# An antibody Fv against 4-carboxymuconolactone decarboxylase

The antibody covers a mostly helical surface of the bacterial enzyme 4-carboxymuconolactone decarboxylase, formed by a stretch near the N-terminus, a helix from later in the chain and the acidic C-terminal end. All structures and binding effects described here are computed predictions, not laboratory measurements.

Target sequence: MSNDKSDNVFFDLGLQVRKEVLGAAYVDNTLNQSSDFDREFQRWITSTAWGAIWGRTELSLRDRSLITITQLASLGNLEELALHLRATKNTGLSKSDVKEALMQVGVYSGVPAANAAFRIAKKVFEEMED

Starting Fv: VH: QVQLQESGPGLVKPSETLSLTCTVSGFSFSVYFWHWVRQAPGKGLEWLGVIMPDGSKSYNTPFTSRLTISVDTSKNQFSLKLSSVTAADTAVYYCARDNFNGDFHWGQGTLVTVSS VL: EIVLTQSPDFQSVTPKEKVTITCRASQSVSSYLHWYQQKPDQSPKLLIKHATTLLSGIPSRFSGSGSGTDFTLTINSLEAEDAATYYCQQEESLPLTFGQGTKLEIK

Predicted structure:
Amino acid sequence: MSNDKSDNVFFDLGLQVRKEVLGAAYVDNTLNQSSDFDREFQRWITSTAWGAIWGRTELSLRDRSLITITQLASLGNLEELALHLRATKNTGLSKSDVKEALMQVGVYSGVPAANAAFRIAKKVFEEMED
Amino acid sequence: QVQLQESGPGLVKPSETLSLTCTVSGFSFSVYFWHWVRQAPGKGLEWLGVIMPDGSKSYNTPFTSRLTISVDTSKNQFSLKLSSVTAADTAVYYCARDNFNGDFHWGQGTLVTVSS
Amino acid sequence: EIVLTQSPDFQSVTPKEKVTITCRASQSVSSYLHWYQQKPDQSPKLLIKHATTLLSGIPSRFSGSGSGTDFTLTINSLEAEDAATYYCQQEESLPLTFGQGTKLEIK
């Protein structure tokens, strides 16, 4: 495990940041329950996406979360969008911030993508407001 | 507000299967993680397992061969089955909702006694 | 799995005094440690999340501190209603684990 080819200098930072954004025990479980099929990929995205990009301090976690949400909405990646909408409790985005981002998606990526994203965001935020 | 209520038989015979259901108000979308925790009389809290939004599960090590957690979204319920019970499984059983970020919302708890 | 050890197991306390409960983890849980209060015949109630964050509606006499392996719950001026059992819980990794509990009683 420790000598996995997908691990690099960003792995420890990436693990820390991924846990901060998505939840420590959730991330731990994801990595520990991966199979031979996807283990290298999961460890690789921890190093690359979370370590090498999210771990950069030139933008805050809030700003990176906002960018990520707009990209996922624009591409129609709705399952990953739902995950990152849940993560807003950790990254400091408000419902208003997300609303403005999705309106921007409507202008630059199209109304159908924005409609789907608003539908998901409404559901996620309603469940989180308890 | 989310509300969770455990239900099931309060008495189970040794070697049989303990079966509980947690009914959740507002359970309409798999955004959260759904847990079972138990507490033997006069003892501490013991985490049993969780079911994830993607359907995957994680069970505490002593229970991996006996525990099944499942969900029925059409009924807003998730369930626990613990096979081959003994007196050591006598406890108050709690269901809970969580986001893995300190957002545990507990049910009321239900006592299950394992006795001949 | 991560073992959490609380101290003391039991404490009898005079009202208005300061109470300190400790929780030690067998390995680092960073700041992913939570404190619960449980009164007889009730569900656990979350007091503090992530070691230091006091939940809305919890009296300000409660506070938490620590990181890594050593954590403290403090009640600065104990009230009679604070008689309960207190648990720490870690959310660093699965399985989720709880401390054995600390029972506070009023003298």
């Amino acid at each position: 495990m420790s000598n996995d080819k997908s691990d690099n200098v960003f792995f420890d930072l990436g693990l820390q940041v991924r846990k901060e954004v998505l939840g420590a025990a959730y991330v731990d479980n994801t990595l520990n329950q991966s199979s031979d099929f996807d283990r290298e990929f999961q460890r690789w995205i921890t190093s690359t996406a979370w370590g090498a990009i999210w771990g950069r301090t030139e933008l805050s976690l809030r700003d990176r979360s906002l960018i990520t949400i707009t990209q996922l909405a624009s591409l129609g990646n709705l399952e990953e969008l739902a995950l990152h909408l849940r993560a807003t409790k950790n990254t400091g985005l408000s419902k208003s911030d997300v609303k403005e981002a999705l309106m921007q998606v409507g202008v630059y990526s199209g109304v159908p993508a924005a409609n789907a994203a608003f539908r998901i965001a409404k559901k996620v935020f309603e469940e989180m407001e308890d | 507000q989310v509300q969770l209520q455990e239900s099931g038989p309060g008495l189970v015979k040794p070697s049989e299967t303990l079966s509980l259901t947690c009914t959740v108000s507002g359970f309409s979308f798999s955004v959260y993680f759904w847990h079972w925790v138990r507490q033997a009389p006069g003892k501490g809290l013991e985490w049993l397992g969780v079911i994830m939004p993607d359907g995957s599960k994680s069970y505490n090590t002593p229970f991996t061969s006996r525990l099944t957690i499942s969900v029925d979204t059409s009924k807003n319920q998730f369930s626990l089955k613990l096979s081959s019970v003994t007196a050591a499984d006598t406890a108050v059983y709690y269901c809970a909702r969580d986001n893995f970020n300190g957002d545990f919302h507990w049910g009321q708890g239900t006592l299950v006694t394992v006795s001949s | 799995e991560i073992v959490l050890t609380q101290s003391p197991d039991f404490q009898s306390v005079t009202p208005k005094e300061k109470v300190t409960i400790t929780c030690r983890a067998s390995q680092s849980v960073s700041s992913y440690l939570h404190w619960y209060q449980q009164k007889p015949d009730q569900s656990p109630k979350l007091l503090i999340k992530h070691a230091t964050t006091l939940l809305s509606g919890i009296p300000s006499r409660f506070s938490g501190s620590g990181s890594g392996t050593d954590f403290t719950l403090t009640i600065n001026s104990l009230e009679a209603e604070d008689a309960a059992t207190y648990y720490c819980q870690q959310e660093e990794s699965l399985p989720l684990t709880f401390g054995q509990g600390t029972k506070l009683e009023i003298k």

Residues are numbered sequentially along each chain, not by an antibody scheme. Antibody residues are marked heavy or light. Each variant is built on and compared with the baseline, the best design so far.

## CDR-L3 and the N-terminal stretch

The first variant pairs heavy F33Q with light E91S. Heavy F33 rests against target Y26, and light E91 shares a backbone-to-backbone hydrogen bond with target A25. With these substitutions, predicted binding gets much worse. No reliable pose emerges. Losing the aromatic pairing is a plausible cause, since serine could still make a backbone bond, but the effects cannot be separated.

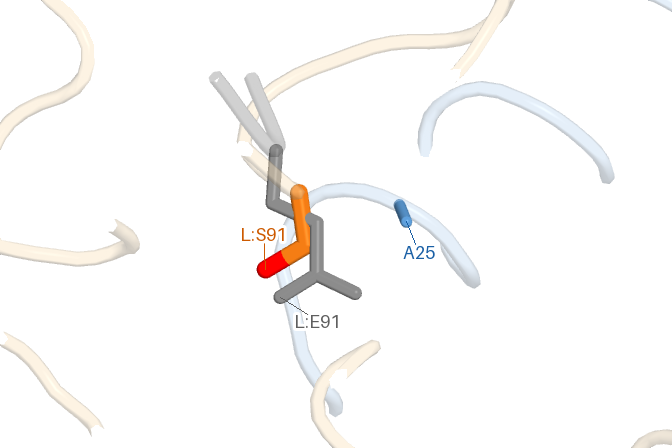
Light E91S beside target A25, with the old side chain gray, the new one orange and the target blue. These views use one predicted model apiece and draw its polar contacts as dashes; the description keeps to bonds found in a majority of the models.

Next come heavy F29T and light E92K. Heavy F29 has no consistent target contact, while light E92 forms a salt bridge with target K19. Modelled binding moves sharply downward, and the antibody cannot be placed with confidence. Lysine may repel target K19, and the phenylalanine may be needed to support its own loop.

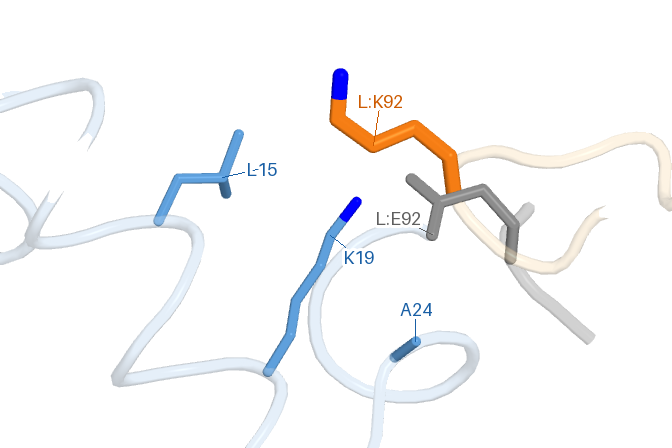
Light E92K with target L15, K19 and A24.

## The heavy loops around target N29 and N90

Heavy M52F replaces a CDR-H2 methionine that lies against target N29. It seems to enhance predicted affinity, and this variant becomes the baseline. The ring reaches target A25 and Y26 as well as N29, probably covering the helix better than a flexible methionine can.

The pose also shifts. Heavy V31 meets target M128, heavy F100 meets target K89, and heavy S56 hydrogen-bonds to target N29. In exchange, light E91 and S93 lose their contacts with target A25 and D28, respectively.

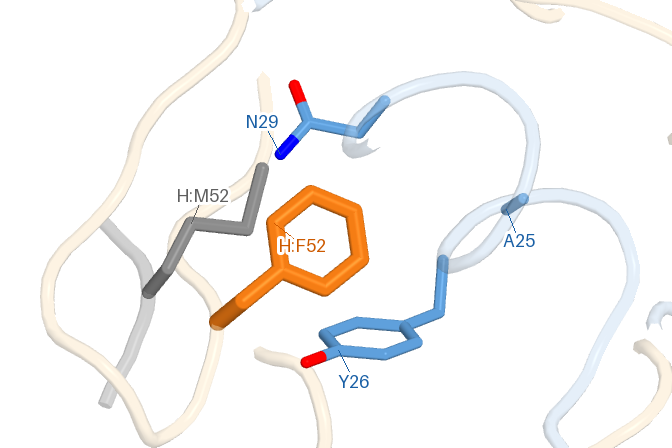
Heavy M52F with target A25, Y26 and N29.

Heavy N101R lengthens a CDR-H3 residue that only grazes target N90. Here, computed binding gets worse. Arginine lies against target N90 and hydrogen-bonds to the backbone of target K89, so the contacts do not explain the decline.

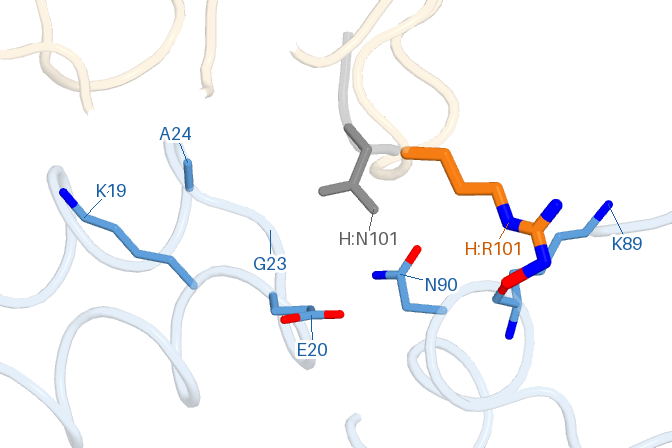
Heavy N101R with target K19, E20, K89, N90 and nearby residues.

Heavy V31A and F52R arrive together. The valine sits against target R86, V124, E127 and M128, and the phenylalanine covers target A25, Y26 and N29. Per the model, binding falls far below the baseline, with no dependable pose. Both changes plausibly cost packing, and arginine brings a charge to a partly nonpolar patch.

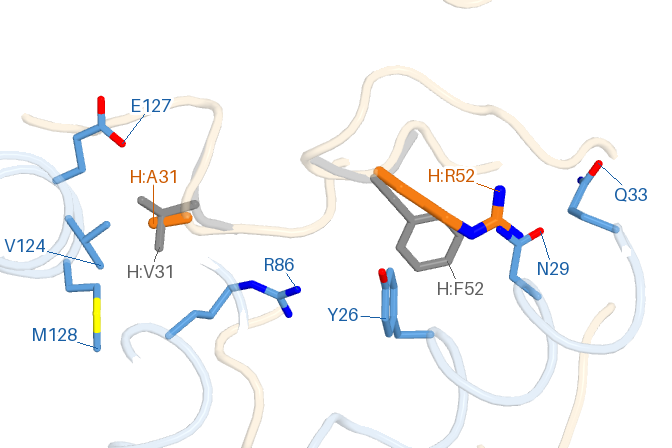
Heavy F52R and V31A, overlaid on the baseline pose, with target residues including Y26, N29, R86 and E127.

Heavy S58N alters a serine that just brushes target N29. It appears to leave predicted affinity about intact and is not carried forward. Asparagine gains a hydrogen bond to target N29, perhaps worth little more than the bonds to water it replaces.

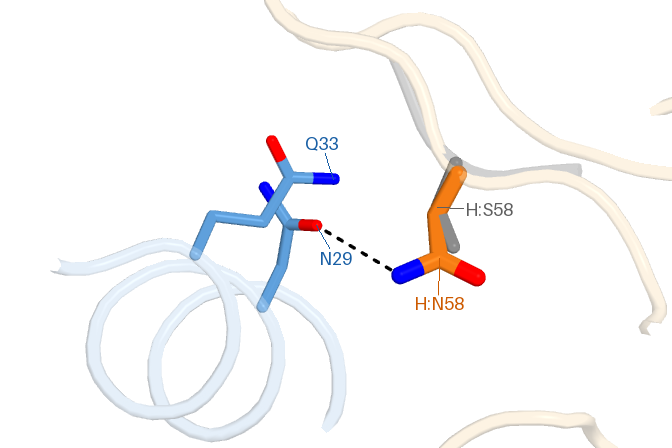
Heavy S58N with target N29 and Q33.

## CDR-H1 and the loops facing target K19 to N29

Heavy F27N is combined with light L94D. Heavy F27 skims target E127, while light L94 leans on target N29 and makes a backbone hydrogen bond to target D28. For this pair, predicted binding gets much worse, and the pose is uncertain. Aspartate may sacrifice leucine's packing and repel target D28, though the heavy substitution could also contribute.

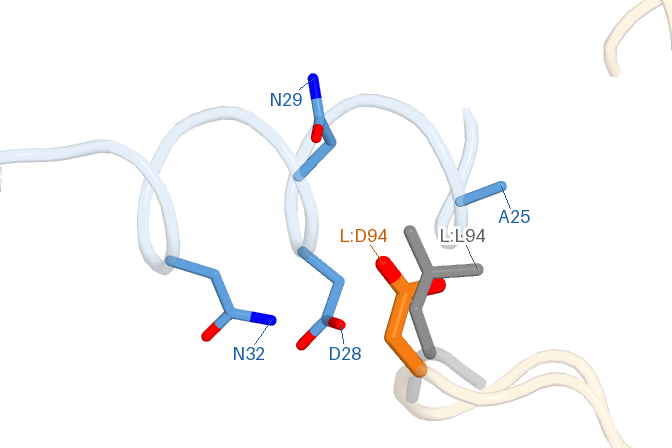
Light L94D with target A25, D28, N29 and N32.

Another variant carries heavy F29E and D54W. The phenylalanine makes no lasting target contact, and the aspartate scarcely reaches target Y26. Modelled binding drops steeply. Without a trustworthy pose the cause is conjecture: glutamate may unsettle CDR-H1, or tryptophan may crowd the interface.

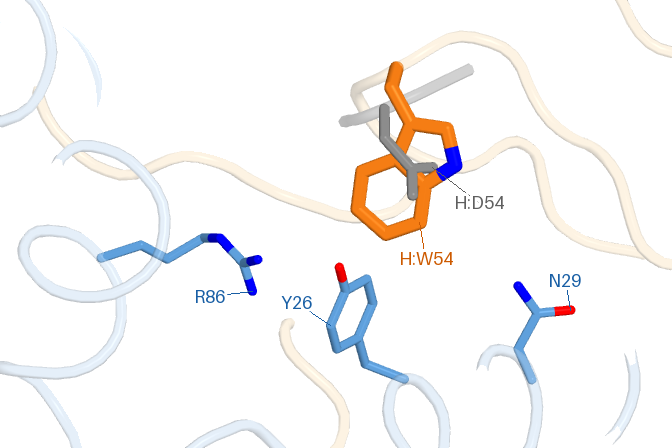
Heavy D54W, overlaid on the baseline pose, with target Y26, N29 and R86.

Light S31K comes with light E92N. The serine has no regular target partner, while the glutamate holds target K19 through a salt bridge and a backbone hydrogen bond. The pair seems to enhance predicted affinity, and both join the baseline. Light K31 forms a salt bridge with target E20. Light N92 keeps the backbone bond and trades its salt bridge for a hydrogen bond to target K19. The new charge pair may supply the gain, but neither substitution is tested alone.

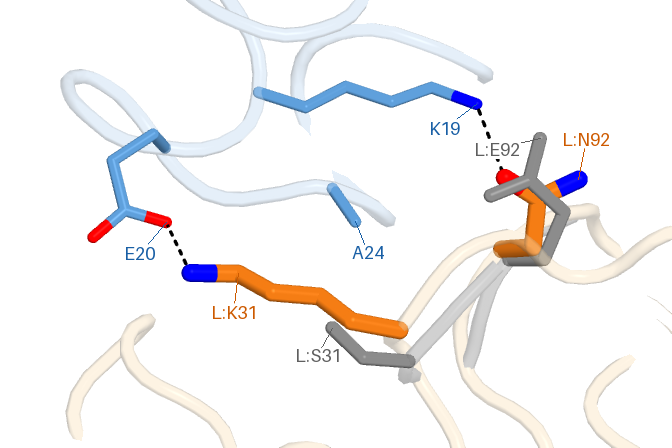
Light E92N and S31K with target K19, E20 and A24.

## The packing around target R86 and Y26

Heavy V31E replaces the valine that nestles among target R86, V124, E127 and M128 and makes a backbone hydrogen bond to that arginine. Computed binding stays about where it was, and the baseline keeps valine. Glutamate gains a salt bridge with target R86 but sits near the like charge of target E127 and no longer touches M128. Heavy R97 also loses its salt bridge with target D130. Gains and losses probably cancel.

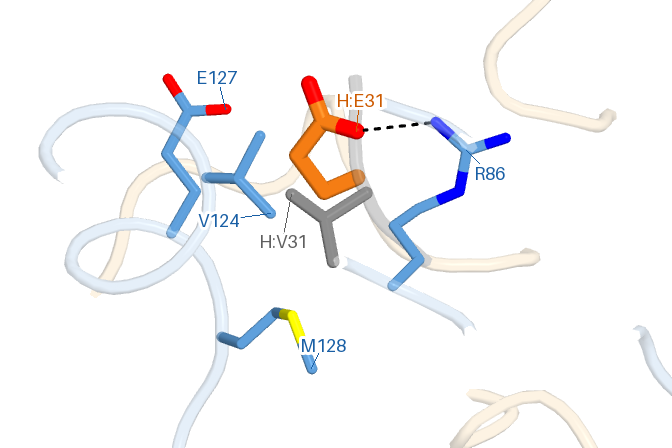
Heavy V31E with target R86, V124, E127 and M128.

Heavy V31G removes that same valine side chain, while heavy F100Y adds a hydroxyl to a ring lying against target R86, K89 and N90. Heavy F100 also makes a backbone hydrogen bond to target N90. Per the model, binding moves downward. Glycine only brushes target E127, and tyrosine retains just target R86, so reduced packing at either site could be responsible.

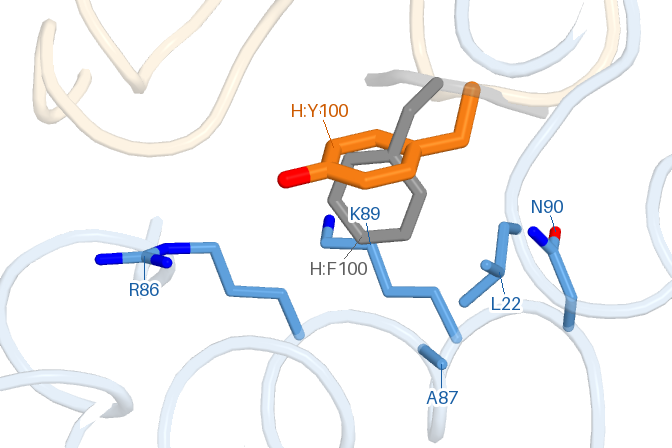
Heavy F100Y with target L22, R86, A87, K89 and N90.

Heavy F52V shrinks the side chain spanning target A25, Y26 and N29. It appears to diminish predicted affinity greatly. Valine hardly reaches target N29, and contacts disappear between heavy S30 and target E127, heavy V31 and target M128, and heavy F100 and target K89. Although heavy Y32 picks up target E127, the pattern suggests that the ring helps seat the whole heavy chain.

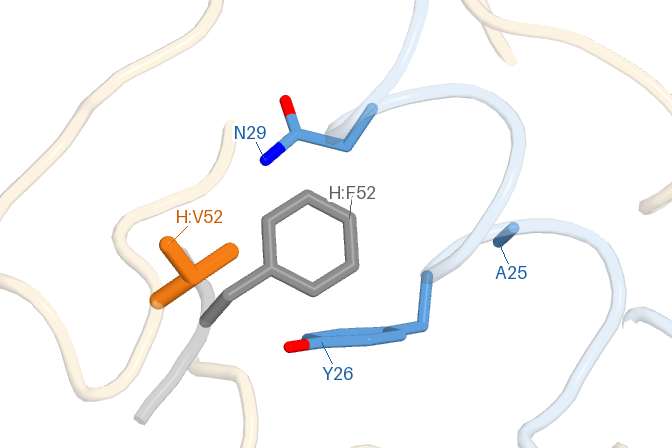
Heavy F52V with target A25, Y26 and N29.

Heavy V31D is paired with heavy N101S. The valine contacts target R86, V124, E127 and M128, and the asparagine grazes target K89 and N90. In this case, modelled binding gets worse. Aspartate forms a salt bridge with target R86 but lies near the acidic E127 and loses V124 and M128, while serine keeps asparagine's faint contacts. Heavy Y32 gains target E127, and heavy F100 loses target K89. Aspartate may be too short to pack as glutamate does, though serine's share is unknown.

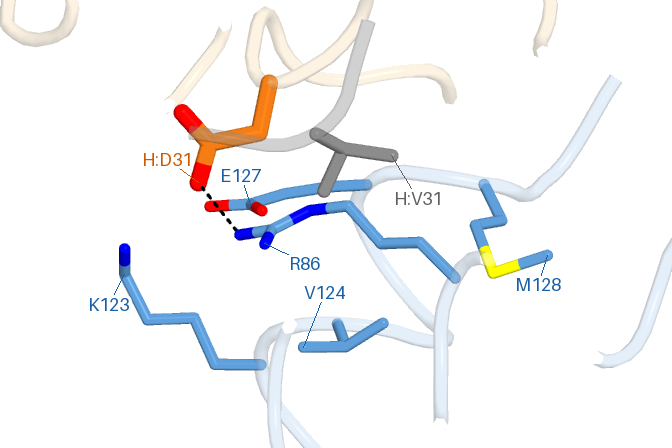
Heavy V31D with target R86, K123, V124, E127 and M128.

Heavy F52M and F100H replace the ring on target A25, Y26 and N29 and the ring on target R86, K89 and N90. Computed binding moves far downward. Methionine keeps only target N29, and histidine only target R86. Heavy Y32 again gains target E127, while heavy S30 loses it and heavy V31 loses target M128. Methionine has already ranked below phenylalanine here, so it likely explains part of the fall.

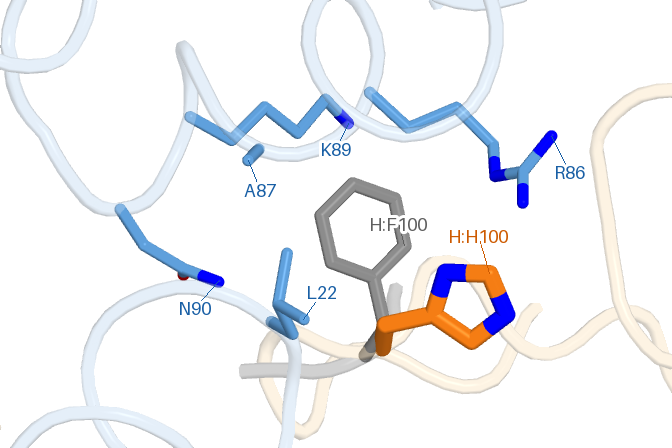
Heavy F100H with target L22, R86, A87, K89 and N90.

## Polar contacts at target K19, N29 and the acidic tail

Heavy H105N accompanies light N92K. The histidine has no settled target contact, while light N92 hydrogen-bonds to target K19 through both backbone and side chain. The pair seems to diminish predicted affinity. Heavy N105 gains no steady contact, and light K92 keeps only the backbone bond. Lysine cannot accept a hydrogen bond from target K19 and may repel it.

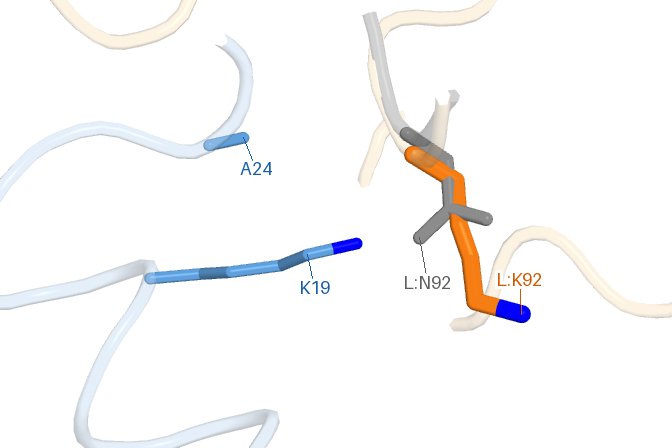
Light N92K with target K19 and A24.

Heavy K57S is tried with light L94N. The original residues make backbone hydrogen bonds to target Q33 and D28, respectively, and the leucine also presses on target N29. With both replaced, predicted binding gets much worse. The backbone bonds survive, but the packing on target N29 is gone. That points toward the leucine without excluding a role for the lysine.

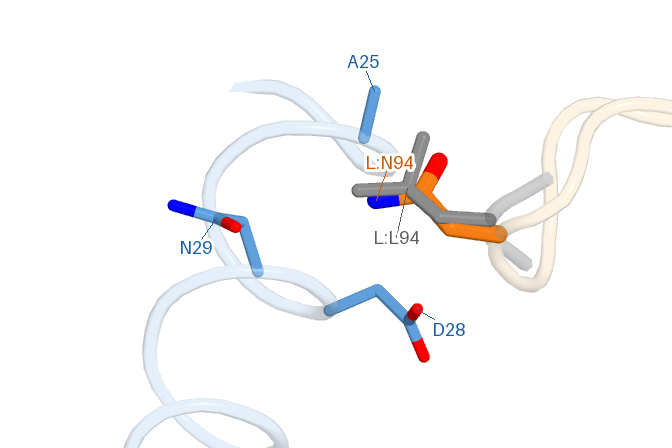
Light L94N with target A25, D28 and N29.

Heavy F27K is combined with heavy S58N. In this baseline the phenylalanine has no stable target contact, and the serine just reaches target N29. Per the model, binding moves upward, and both substitutions are kept. Heavy K27 hydrogen-bonds to the backbone of target E129, heavy N58 bonds to target N29, and heavy Y32 settles against target K89. Since heavy S58N alone makes little difference on an earlier baseline, lysine beside the acidic tail is the likelier contributor, though the two may cooperate.

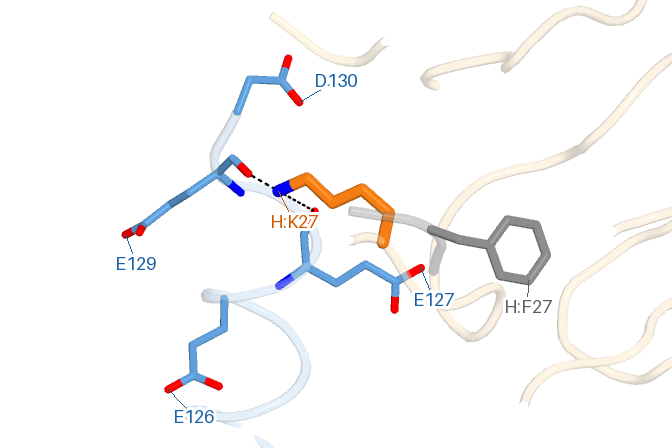
Heavy F27K with target E126, E127, E129 and D130.

## The whole interface

The best design carries heavy F27K, M52F and S58N with light S31K and E92N, and its predicted binding is far better than that of the starting Fv.

Final Fv: VH: QVQLQESGPGLVKPSETLSLTCTVSGKSFSVYFWHWVRQAPGKGLEWLGVIFPDGSKNYNTPFTSRLTISVDTSKNQFSLKLSSVTAADTAVYYCARDNFNGDFHWGQGTLVTVSS VL: EIVLTQSPDFQSVTPKEKVTITCRASQSVSKYLHWYQQKPDQSPKLLIKHATTLLSGIPSRFSGSGSGTDFTLTINSLEAEDAATYYCQQENSLPLTFGQGTKLEIK

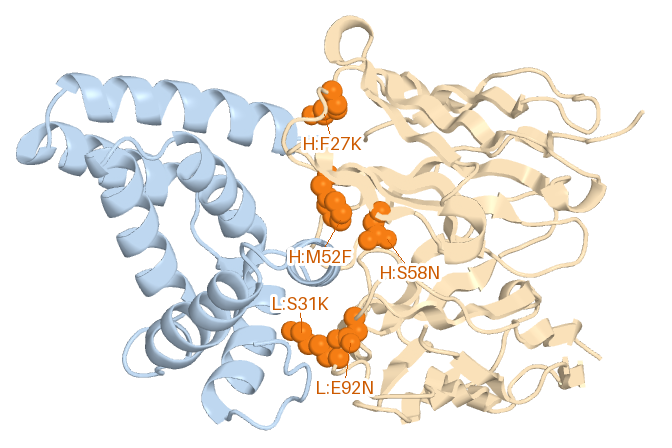
The final complex, with the target pale blue, the antibody pale orange and the side chains that differ from the start as orange spheres.

The predictions favor nonpolar packing against the target's helices. The clearest case is phenylalanine at heavy 52, covering target A25, Y26 and N29. Paired substitutions also suggest keeping phenylalanine at heavy 33 and 100, near target Y26, R86 and K89, and leucine at light 94 against target N29. Valine suits heavy 31, where glutamate is tolerated.

Around this packing, the predictions favor matched polar partners: lysine at light 31 for target E20, lysine at heavy 27 by the acidic tail, and a hydrogen-bond acceptor such as asparagine at light 92 for target K19. Heavy 58 accepts serine or asparagine.

They disfavor a small side chain at heavy 52 and, on the less direct evidence of pairs, lysine at light 92, polar residues at light 94 or heavy 29, and very small residues at heavy 31. An added hydrogen bond or salt bridge does not by itself ensure better predicted binding, especially when it costs packing.